Mutations in an antibody Fv modelled against yeast threonine dehydratase

The starting design was an antibody Fv that sat across the strands of the ACT-like domain of mitochondrial threonine dehydratase from Saccharomyces cerevisiae, mainly through its heavy-chain loops. All structures and binding changes were computed by a prediction model, not measured.

Target: VFMLVTLPDVPGAFKKMQKIIHPRSVTEFSYRYNEHRHESSSEVPKAYIYTSFSVVDREKEIKQVMQQLNALGFEAVDISD

Starting design: VH: EVQLVQSGAEVKKPGSSVKVSCKASGGTSKRDEMSWVRQAPGQGLEWMGVIIPVVGAADYAQKFQGRVTITADESTSTAYMELSSLRSEDTAVYYCARIVILEGAFVYAYWGQGTLVTVSS VL: NFMLTQPHSVSESPGKTVTISCTRSSGSIGDDPVQWYQQRPGSAPTTVIYRDDKRPSGVPDRFSGSIDSSSNSASLTISGLKTEDEADYYCQSIGKNRGIHVFGGGTKLTVL

Predicted starting complex, target first:
Amino acid sequence: VFMLVTLPDVPGAFKKMQKIIHPRSVTEFSYRYNEHRHESSSEVPKAYIYTSFSVVDREKEIKQVMQQLNALGFEAVDISD
Amino acid sequence: EVQLVQSGAEVKKPGSSVKVSCKASGGTSKRDEMSWVRQAPGQGLEWMGVIIPVVGAADYAQKFQGRVTITADESTSTAYMELSSLRSEDTAVYYCARIVILEGAFVYAYWGQGTLVTVSS
Amino acid sequence: NFMLTQPHSVSESPGKTVTISCTRSSGSIGDDPVQWYQQRPGSAPTTVIYRDDKRPSGVPDRFSGSIDSSSNSASLTISGLKTEDEADYYCQSIGKNRGIHVFGGGTKLTVL
């Protein structure tokens, strides 16, 4: 499963994402930041995380992972082929 | 195979805008990014900006912030770069490129043929 | 933000070896993967090296890439030079923390 996860660039966000994916094996991981910072003090830059991980029940686990990420306010998009 | 076909050459007056299109054929990937790079005559490659089409997120080089807009239309597999308030210094060949992730690196794997934009007073 | 600095030009005879340097101004060269692109006159660039030292399919093995932490630089080495190697060469990297795409200034390779 390949996902693009959008995180706010704040302390602890990456760890929260990892906790939701764990204990699944992460097979690929790449990230980049959005450099744009024309925000009020309440807005932060975002990180875009390209990650792949192993699942047993694809349909069930993708839904669970995306729901848990969305509950934290992290946008998640399934980019699997 | 994957091809990027750009719109034709343009001649523009100072103060106007230009919008260059870049159509991908041969399939697209949700993982790919589209970048715009220009090259003035006899000069090097200069990055302008990038878009992640699946989430619609664009980012721009500081030099072009406020003058450039990069968009994508997923339904037509076409990316666009619009540059406003043109000056003679904006005369260049404008390239679109498709960025592919290879072994953790973001690589400019496919390039369009380039679009010459001439800004003449 | 960082810059990638390349020599403006290099030249060498057919059959010889040339090395093109790419020096990073701030941060470590090893922090971000380095790509190399070849651009022949009138053409779009093509990839000759990605992720420091990897060759795409179809690129001859006489093209190689390396990283030198002590000089904070990447290098493109072309052995067995052929006249068809005469082109401009660009190194490129993306800053991982800010997402800025950086190209070196380009090096014109002349094969005499």
């Amino acid at each position: 499963v390949f996902m693009l996860v959008t995180l706010p660039d704040v302390p602890g966000a990456f760890k929260k994402m990892q906790k939701i994916i764990h204990p699944r094996s992460v097979t690929e991981f790449s990230y980049r930041y959005n450099e744009h910072r024309h925000e009020s003090s309440s807005e932060v830059p975002k990180a875009y995380i390209y990650t792949s991980f192993s699942v047993v029940d694809r349909e069930k686990e993708i839904k669970q992972v995306m729901q848990q990420l969305n509950a934290l306010g992290f946008e998640a998009v399934d980019i699997s082929d | 195979e994957v091809q990027l076909v750009q719109s034709g050459a343009e001649v523009k007056k100072p103060g106007s805008s230009v919008k260059v299109s870049c159509k991908a054929s041969g399939g697209t990937s949700k993982r790919d990014e589209m970048s715009w790079v220009r090259q003035a005559p006899g000069q090097g490659l200069e990055w302008m900006g990038v878009i992640i089409p699946v989430v619609g997120a664009a980012d721009y080089a500081q030099k072009f912030q406020g003058r450039v807009t990069i968009t994508a239309d997923e339904s037509t597999s076409t990316a666009y770069m619009e540059l406003s308030s043109l000056r003679s210094e904006d005369t260049a060949v404008y390239y679109c490129a498709r960025i592919v992730i290879l072994e953790g690196a973001f690589v400019y794997a496919y390039w369009g043929q380039g679009t010459l934009v001439t800004v003449s007073s | 933000n960082f810059m990638l600095t390349q020599p403006h030009s290099v030249s060498e005879s057919p059959g010889k070896t040339v090395t093109i340097s790419c020096t990073r101004s701030s941060g470590s060269i090893g922090d971000d993967p380095v790509q190399w692109y070849q651009q022949r006159p009138g053409s779009a660039p093509t990839t000759v090296i990605y992720r420091d030292d990897k060759r795409p399919s179809g690129v001859p093995d006489r093209f190689s890439g390396s990283i030198d932490s002590s000089s904070n630089s990447a290098s493109l080495t072309i052995s067995g030079l052929k006249t068809e190697d005469e082109a401009d060469y660009y190194c490129q990297s993306i800053g991982k923390n800010r997402g800025i795409h950086v190209f070196g200034g380009g090096t014109k390779l002349t094969v005499l």

With each chain numbered sequentially, heavy Arg31 lay by target Phe2, Ile79 and Asp81, while CDR-H2 covered target Leu4 and Tyr48. Heavy Glu33 and Phe106 met target Arg32 and Tyr50, and CDR-L3 reached target Glu35.

Trial 1 made light Asn97Asp in CDR-L3, where the asparagine grazed target Tyr31 and Tyr33. In this binder, the mutation was predicted to have essentially no effect on binding, and the starting design remained the baseline. The aspartate only brushed target Tyr33, probably too little contact for its charge to matter.

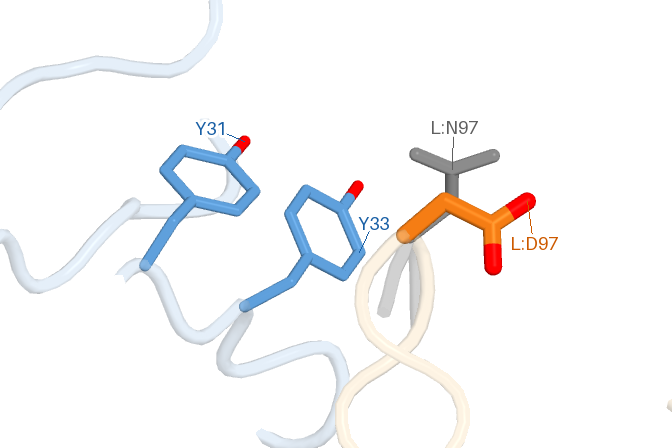
Light Asn97Asp with target Tyr31 and Tyr33, showing the old side chain in gray, the new in orange and target residues in blue. Dashes in these pictures mark polar contacts in a single prediction; the description keeps to bonds found in a majority of the models.

Trial 2 made heavy Ile52Glu + Val55Tyr in CDR-H2, replacing residues that rested on target Tyr48 and Leu4, respectively. The design ended up with slightly worse predicted binding. It could not be placed reliably, but a charge or a bulky ring may have disturbed this hydrophobic patch.

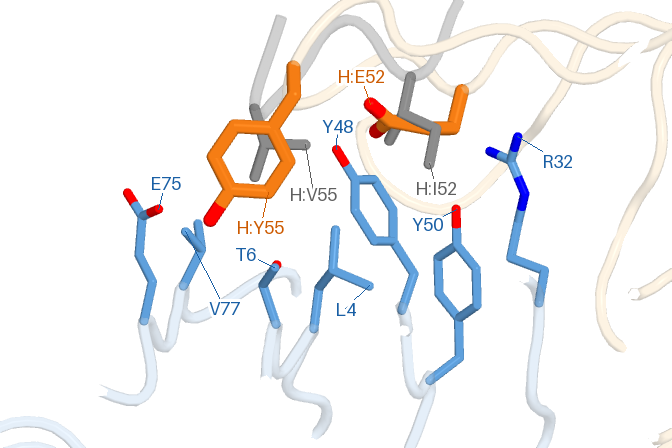
Heavy Ile52Glu + Val55Tyr with target Leu4, Thr6, Arg32, Tyr48, Tyr50, Glu75 and Val77.

Trial 3 made heavy Arg31Phe + Asp59His. The arginine had a salt bridge to target Asp81 and a hydrogen bond to the Ile79 backbone, and the aspartate touched target Asn34 and the Glu35 backbone. The result was a poorer predicted binder than the baseline. Lost polar contacts were a plausible cause, though no dependable pose emerged.

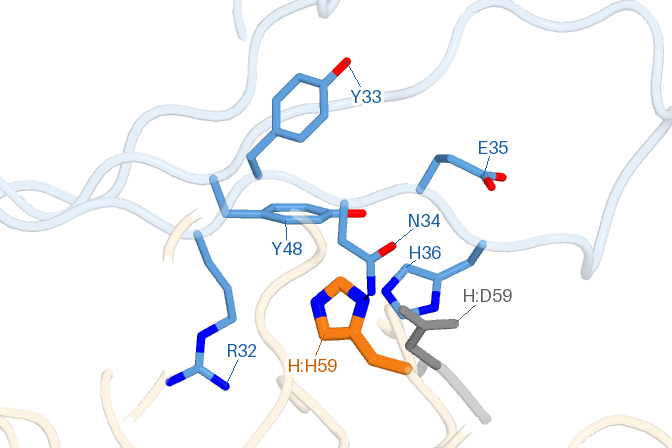
Heavy Asp59His with target Arg32, Tyr33, Asn34, Glu35, His36 and Tyr48.

Trial 4 combined heavy Glu33Phe + heavy Phe106Met + light Gly99Ser. Both heavy residues had engaged target Arg32 and Tyr50, while the glycine skimmed target Arg32 and Tyr33. The computed interface was worse than the baseline's. Its geometry was uncertain, and no single mutation could be blamed.

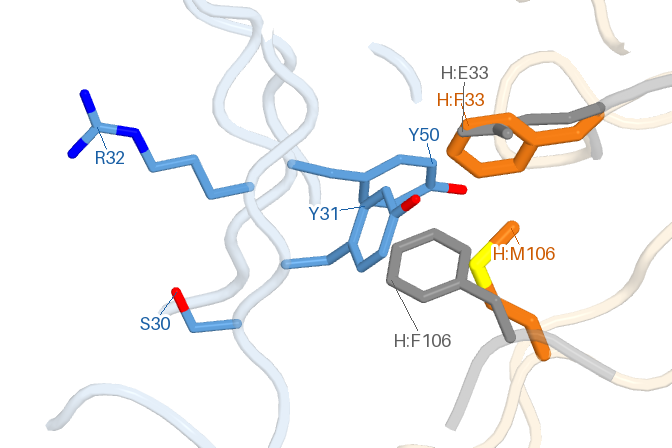
Heavy Glu33Phe + Phe106Met with target Ser30, Tyr31, Arg32 and Tyr50.

Trial 5 made heavy Ala58Asn, at a CDR-H2 position in marginal contact with target Asn34. According to the model, it likely left binding unchanged, and it was not kept. The new hydrogen bond to target Asn34 used the binder's backbone, suggesting that the side chain added little.

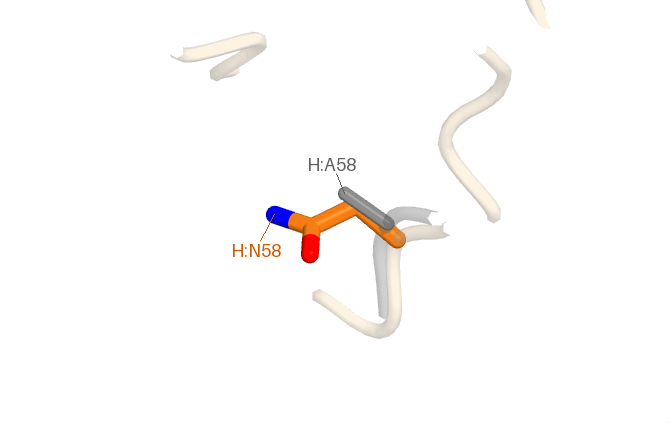
Heavy Ala58Asn, with no target residue close enough to draw.

Trial 6 paired heavy Ala57Trp + light Lys96Gln. The alanine had lain against target Tyr48, and the lysine lightly touched target Tyr31, Arg32 and Tyr33. When introduced together, the mutations impaired predicted binding. No reliable pose was available, but tryptophan may have been too large for a site that had held a methyl group.

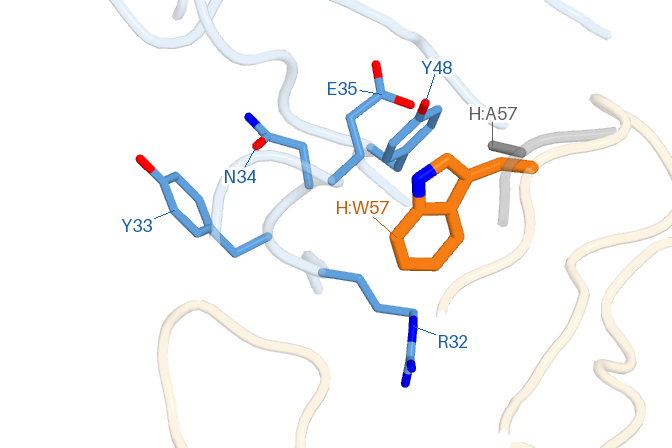
Heavy Ala57Trp with target Arg32, Tyr33, Asn34, Glu35 and Tyr48.

Trial 7 paired heavy Glu33Leu + light Asn97Asp. The CDR-H1 glutamate had formed a salt bridge with target Arg32 and a hydrogen bond with Tyr50, while the asparagine grazed target Tyr31 and Tyr33. The design ended up binding better in the model and became the baseline. The pose shifted, with heavy Leu33 and Ile52 both against target Tyr50. Since the light mutation alone had been neutral, leucine probably drove the gain by offering the ring a nonpolar surface.

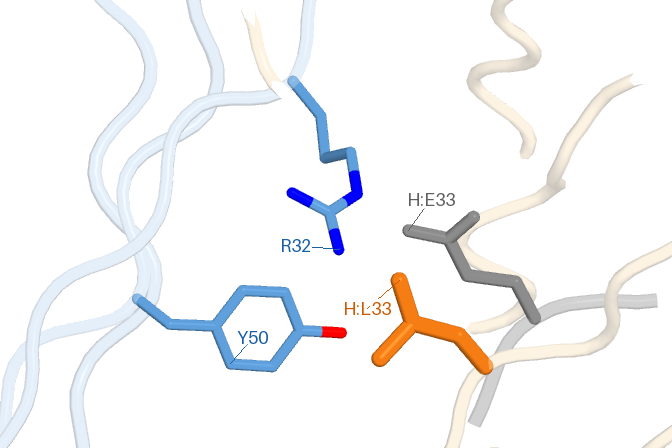
Heavy Glu33Leu with target Arg32 and Tyr50.

Trial 8 made light Ile94Thr + Lys96Arg in CDR-L3, where the isoleucine had no steady contact and the lysine just reached target Tyr31. This gave a poorer predicted binder than the baseline. Threonine now met target Tyr31 and arginine met Phe29 and Ser30, while heavy Arg31 lost a backbone hydrogen bond to target Tyr50. These contacts did not clearly explain the decline.

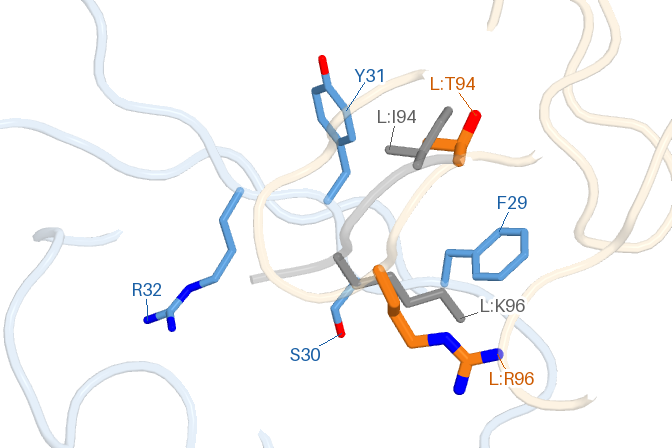
Light Ile94Thr + Lys96Arg with target Phe29, Ser30, Tyr31 and Arg32.

Trial 9 made heavy Val54Ile + Ala105Thr. The valine had rested on target Ile79, and the CDR-H3 alanine had no consistent partner. The computed interface was slightly better, and both mutations were kept. Isoleucine lay against target Leu4, threonine brushed Phe29, and heavy Phe106 also reached that ring. Modestly better hydrophobic packing was a possible reason.

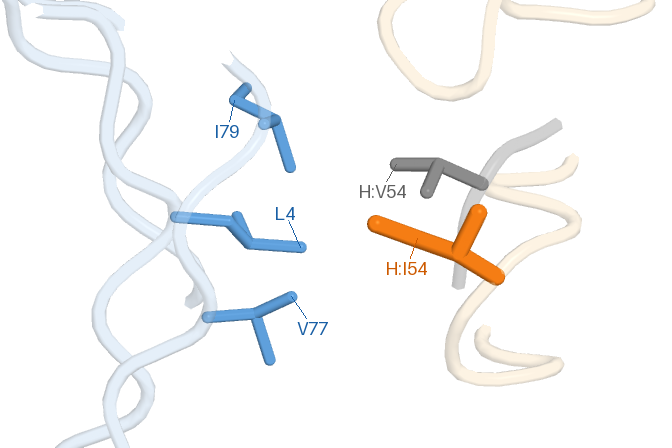
Heavy Val54Ile with target Leu4, Val77 and Ile79.

Trial 10 made heavy Gly104Arg in CDR-H3, where the glycine scarcely met target Phe29. By the model's account, this likely enhanced binding slightly, and it entered the baseline. Arginine lay along target Thr27 and Phe29, so its long side chain probably helped by covering loop surface that glycine could not.

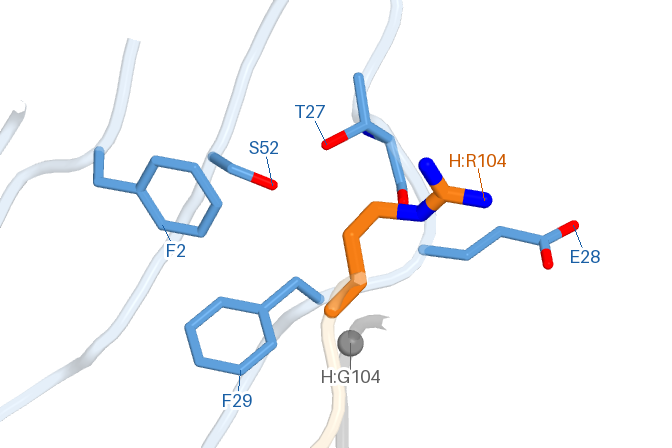
Heavy Gly104Arg with target Phe2, Thr27, Glu28, Phe29 and Ser52.

Trial 11 combined heavy Pro53Leu + light Asp52Asn + light Gly95Ser, all at CDR positions without steady target contact. Together they improved predicted binding and were carried forward. The new residues also lacked steady contacts, but hydrogen bonds appeared from the heavy Phe106 backbone to target Tyr31 and from light Lys96 to the target Glu28 backbone. The effect was presumably indirect, perhaps through loop shape.

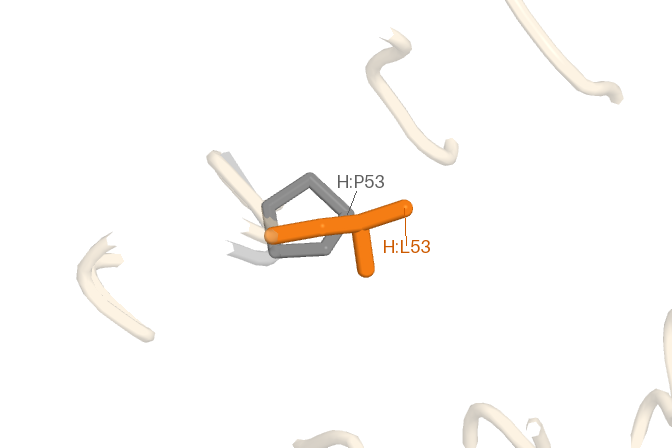
Heavy Pro53Leu, with no target residue near enough to show.

Trial 12 made heavy Leu33Glu + Arg104Glu. The leucine had contacted target Tyr33 and Tyr50, and the arginine target Phe2 and Phe29. Predicted binding ended up worse. Heavy Glu33 regained its salt bridge with target Arg32, but heavy Glu104 sat close to target Glu28. Charge repulsion, loss of the leucine's packing, or both could have been responsible.

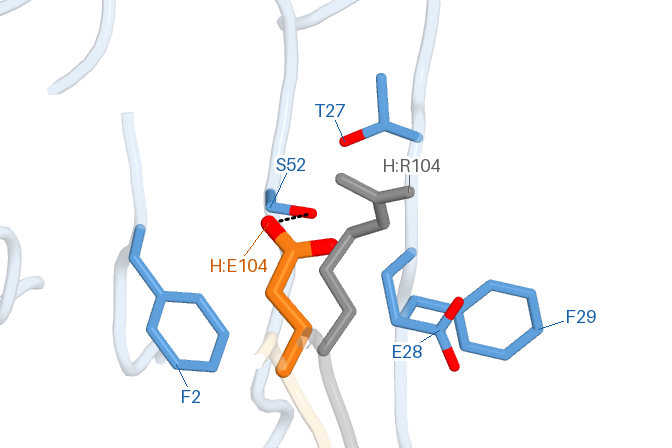
Heavy Arg104Glu with target Phe2, Thr27, Glu28, Phe29 and Ser52.

Trial 13 paired heavy Phe106Glu + light Arg98Asp. The phenylalanine had nestled against target Phe29, Tyr31 and Tyr50, while the arginine grazed target Arg32 and Asn34. The result was a far poorer predicted binder than the baseline. Glutamate bonded to target Ser30 and Arg32, the pose shifted, and heavy Leu33, Val50 and Ile52 came off target Tyr33. Polar bonds probably could not replace the aromatic packing, though the light mutation may have contributed.

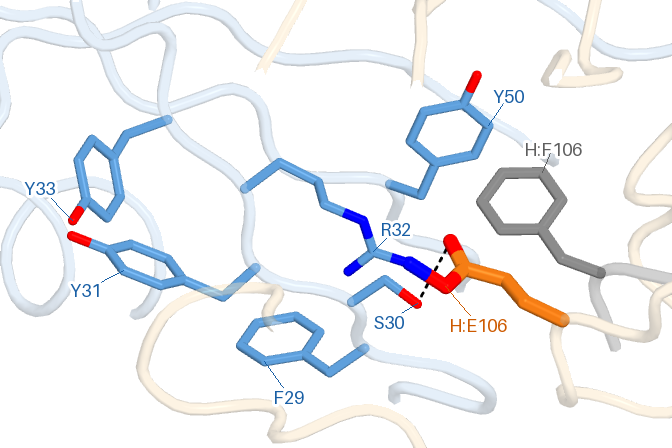
Heavy Phe106Glu with target Phe29, Ser30, Tyr31, Arg32, Tyr33 and Tyr50.

Trial 14 made heavy Arg31His + Ile52Lys. The arginine had touched and hydrogen-bonded to target Ile79, and the isoleucine lay among target Tyr33, Tyr48 and Tyr50. The computed interface was about equal to the baseline's, and neither mutation was kept. Histidine still met target Ile79 and lysine met the same tyrosines, its hydrocarbon stretch perhaps standing in for isoleucine.

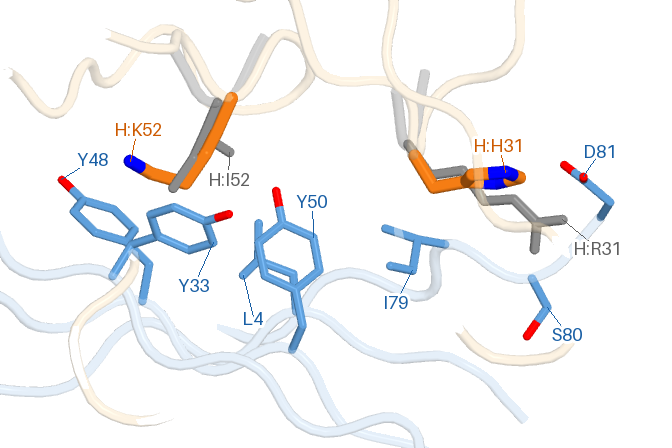
Heavy Arg31His + Ile52Lys with target Leu4, Tyr33, Tyr48, Tyr50, Ile79, Ser80 and Asp81.

Trial 15 made heavy Ile101Val in CDR-H3, where the isoleucine contacted target Phe2 and Phe29. The model indicated that this likely enhanced binding, and it was kept. Valine retained only target Phe29, while heavy Arg31 reached target Phe2 and heavy Lys30 reached target Ile79. The smaller side chain may have let CDR-H1 settle closer.

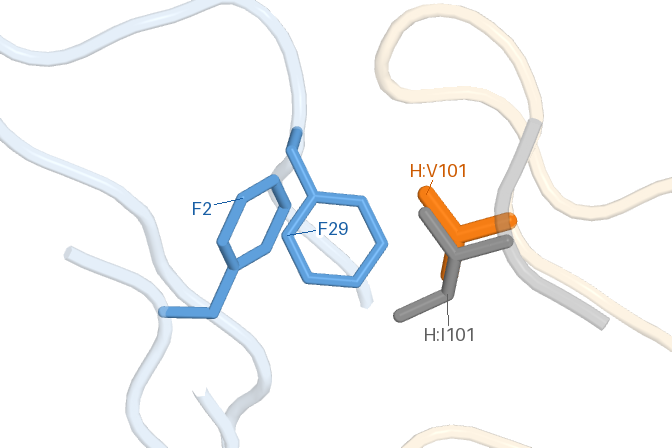
Heavy Ile101Val with target Phe2 and Phe29.

The best design carried heavy Glu33Leu + Pro53Leu + Val54Ile + Ile101Val + Gly104Arg + Ala105Thr and light Asp52Asn + Gly95Ser + Asn97Asp. Its interface was modelled with confidence, and its predicted binding was far better than at the start.

Final design: VH: EVQLVQSGAEVKKPGSSVKVSCKASGGTSKRDLMSWVRQAPGQGLEWMGVIILIVGAADYAQKFQGRVTITADESTSTAYMELSSLRSEDTAVYYCARIVVLERTFVYAYWGQGTLVTVSS VL: NFMLTQPHSVSESPGKTVTISCTRSSGSIGDDPVQWYQQRPGSAPTTVIYRNDKRPSGVPDRFSGSIDSSSNSASLTISGLKTEDEADYYCQSISKDRGIHVFGGGTKLTVL

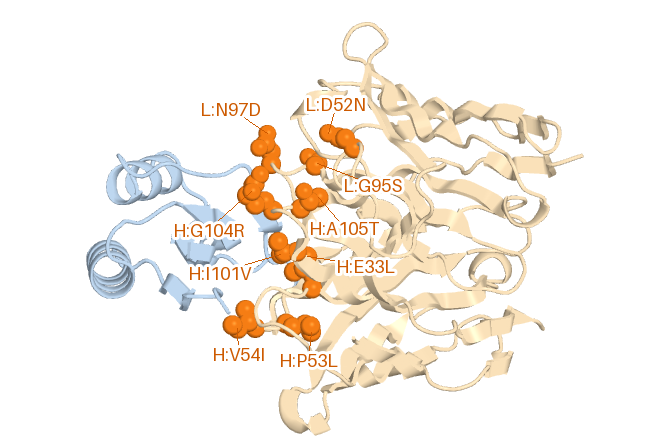
The final complex, with the target pale blue, the binder pale orange and side chains that differ from the start as orange spheres.

The predictions favored nonpolar coverage of the target's aromatic surface at Phe29, Tyr31, Tyr33, Tyr48 and Tyr50. On the heavy chain, this meant phenylalanine at 106, leucine at 33, a compact valine at 101, a long arginine at 104, and hydrocarbon at 52, whether from isoleucine or lysine. Polar contacts surrounded this core: heavy Ser29 and Arg31 met target Asp81, light Arg51 and Lys96 met target Glu28, and backbone hydrogen bonds ran along target Tyr31 and Arg32.

The predictions disfavored designs with glutamate at heavy 33, 104 or especially 106, and mildly at 52, as well as those with tryptophan at heavy 57 or a replacement for light Lys96. These cautions rested on combined mutations, so each was less certain alone.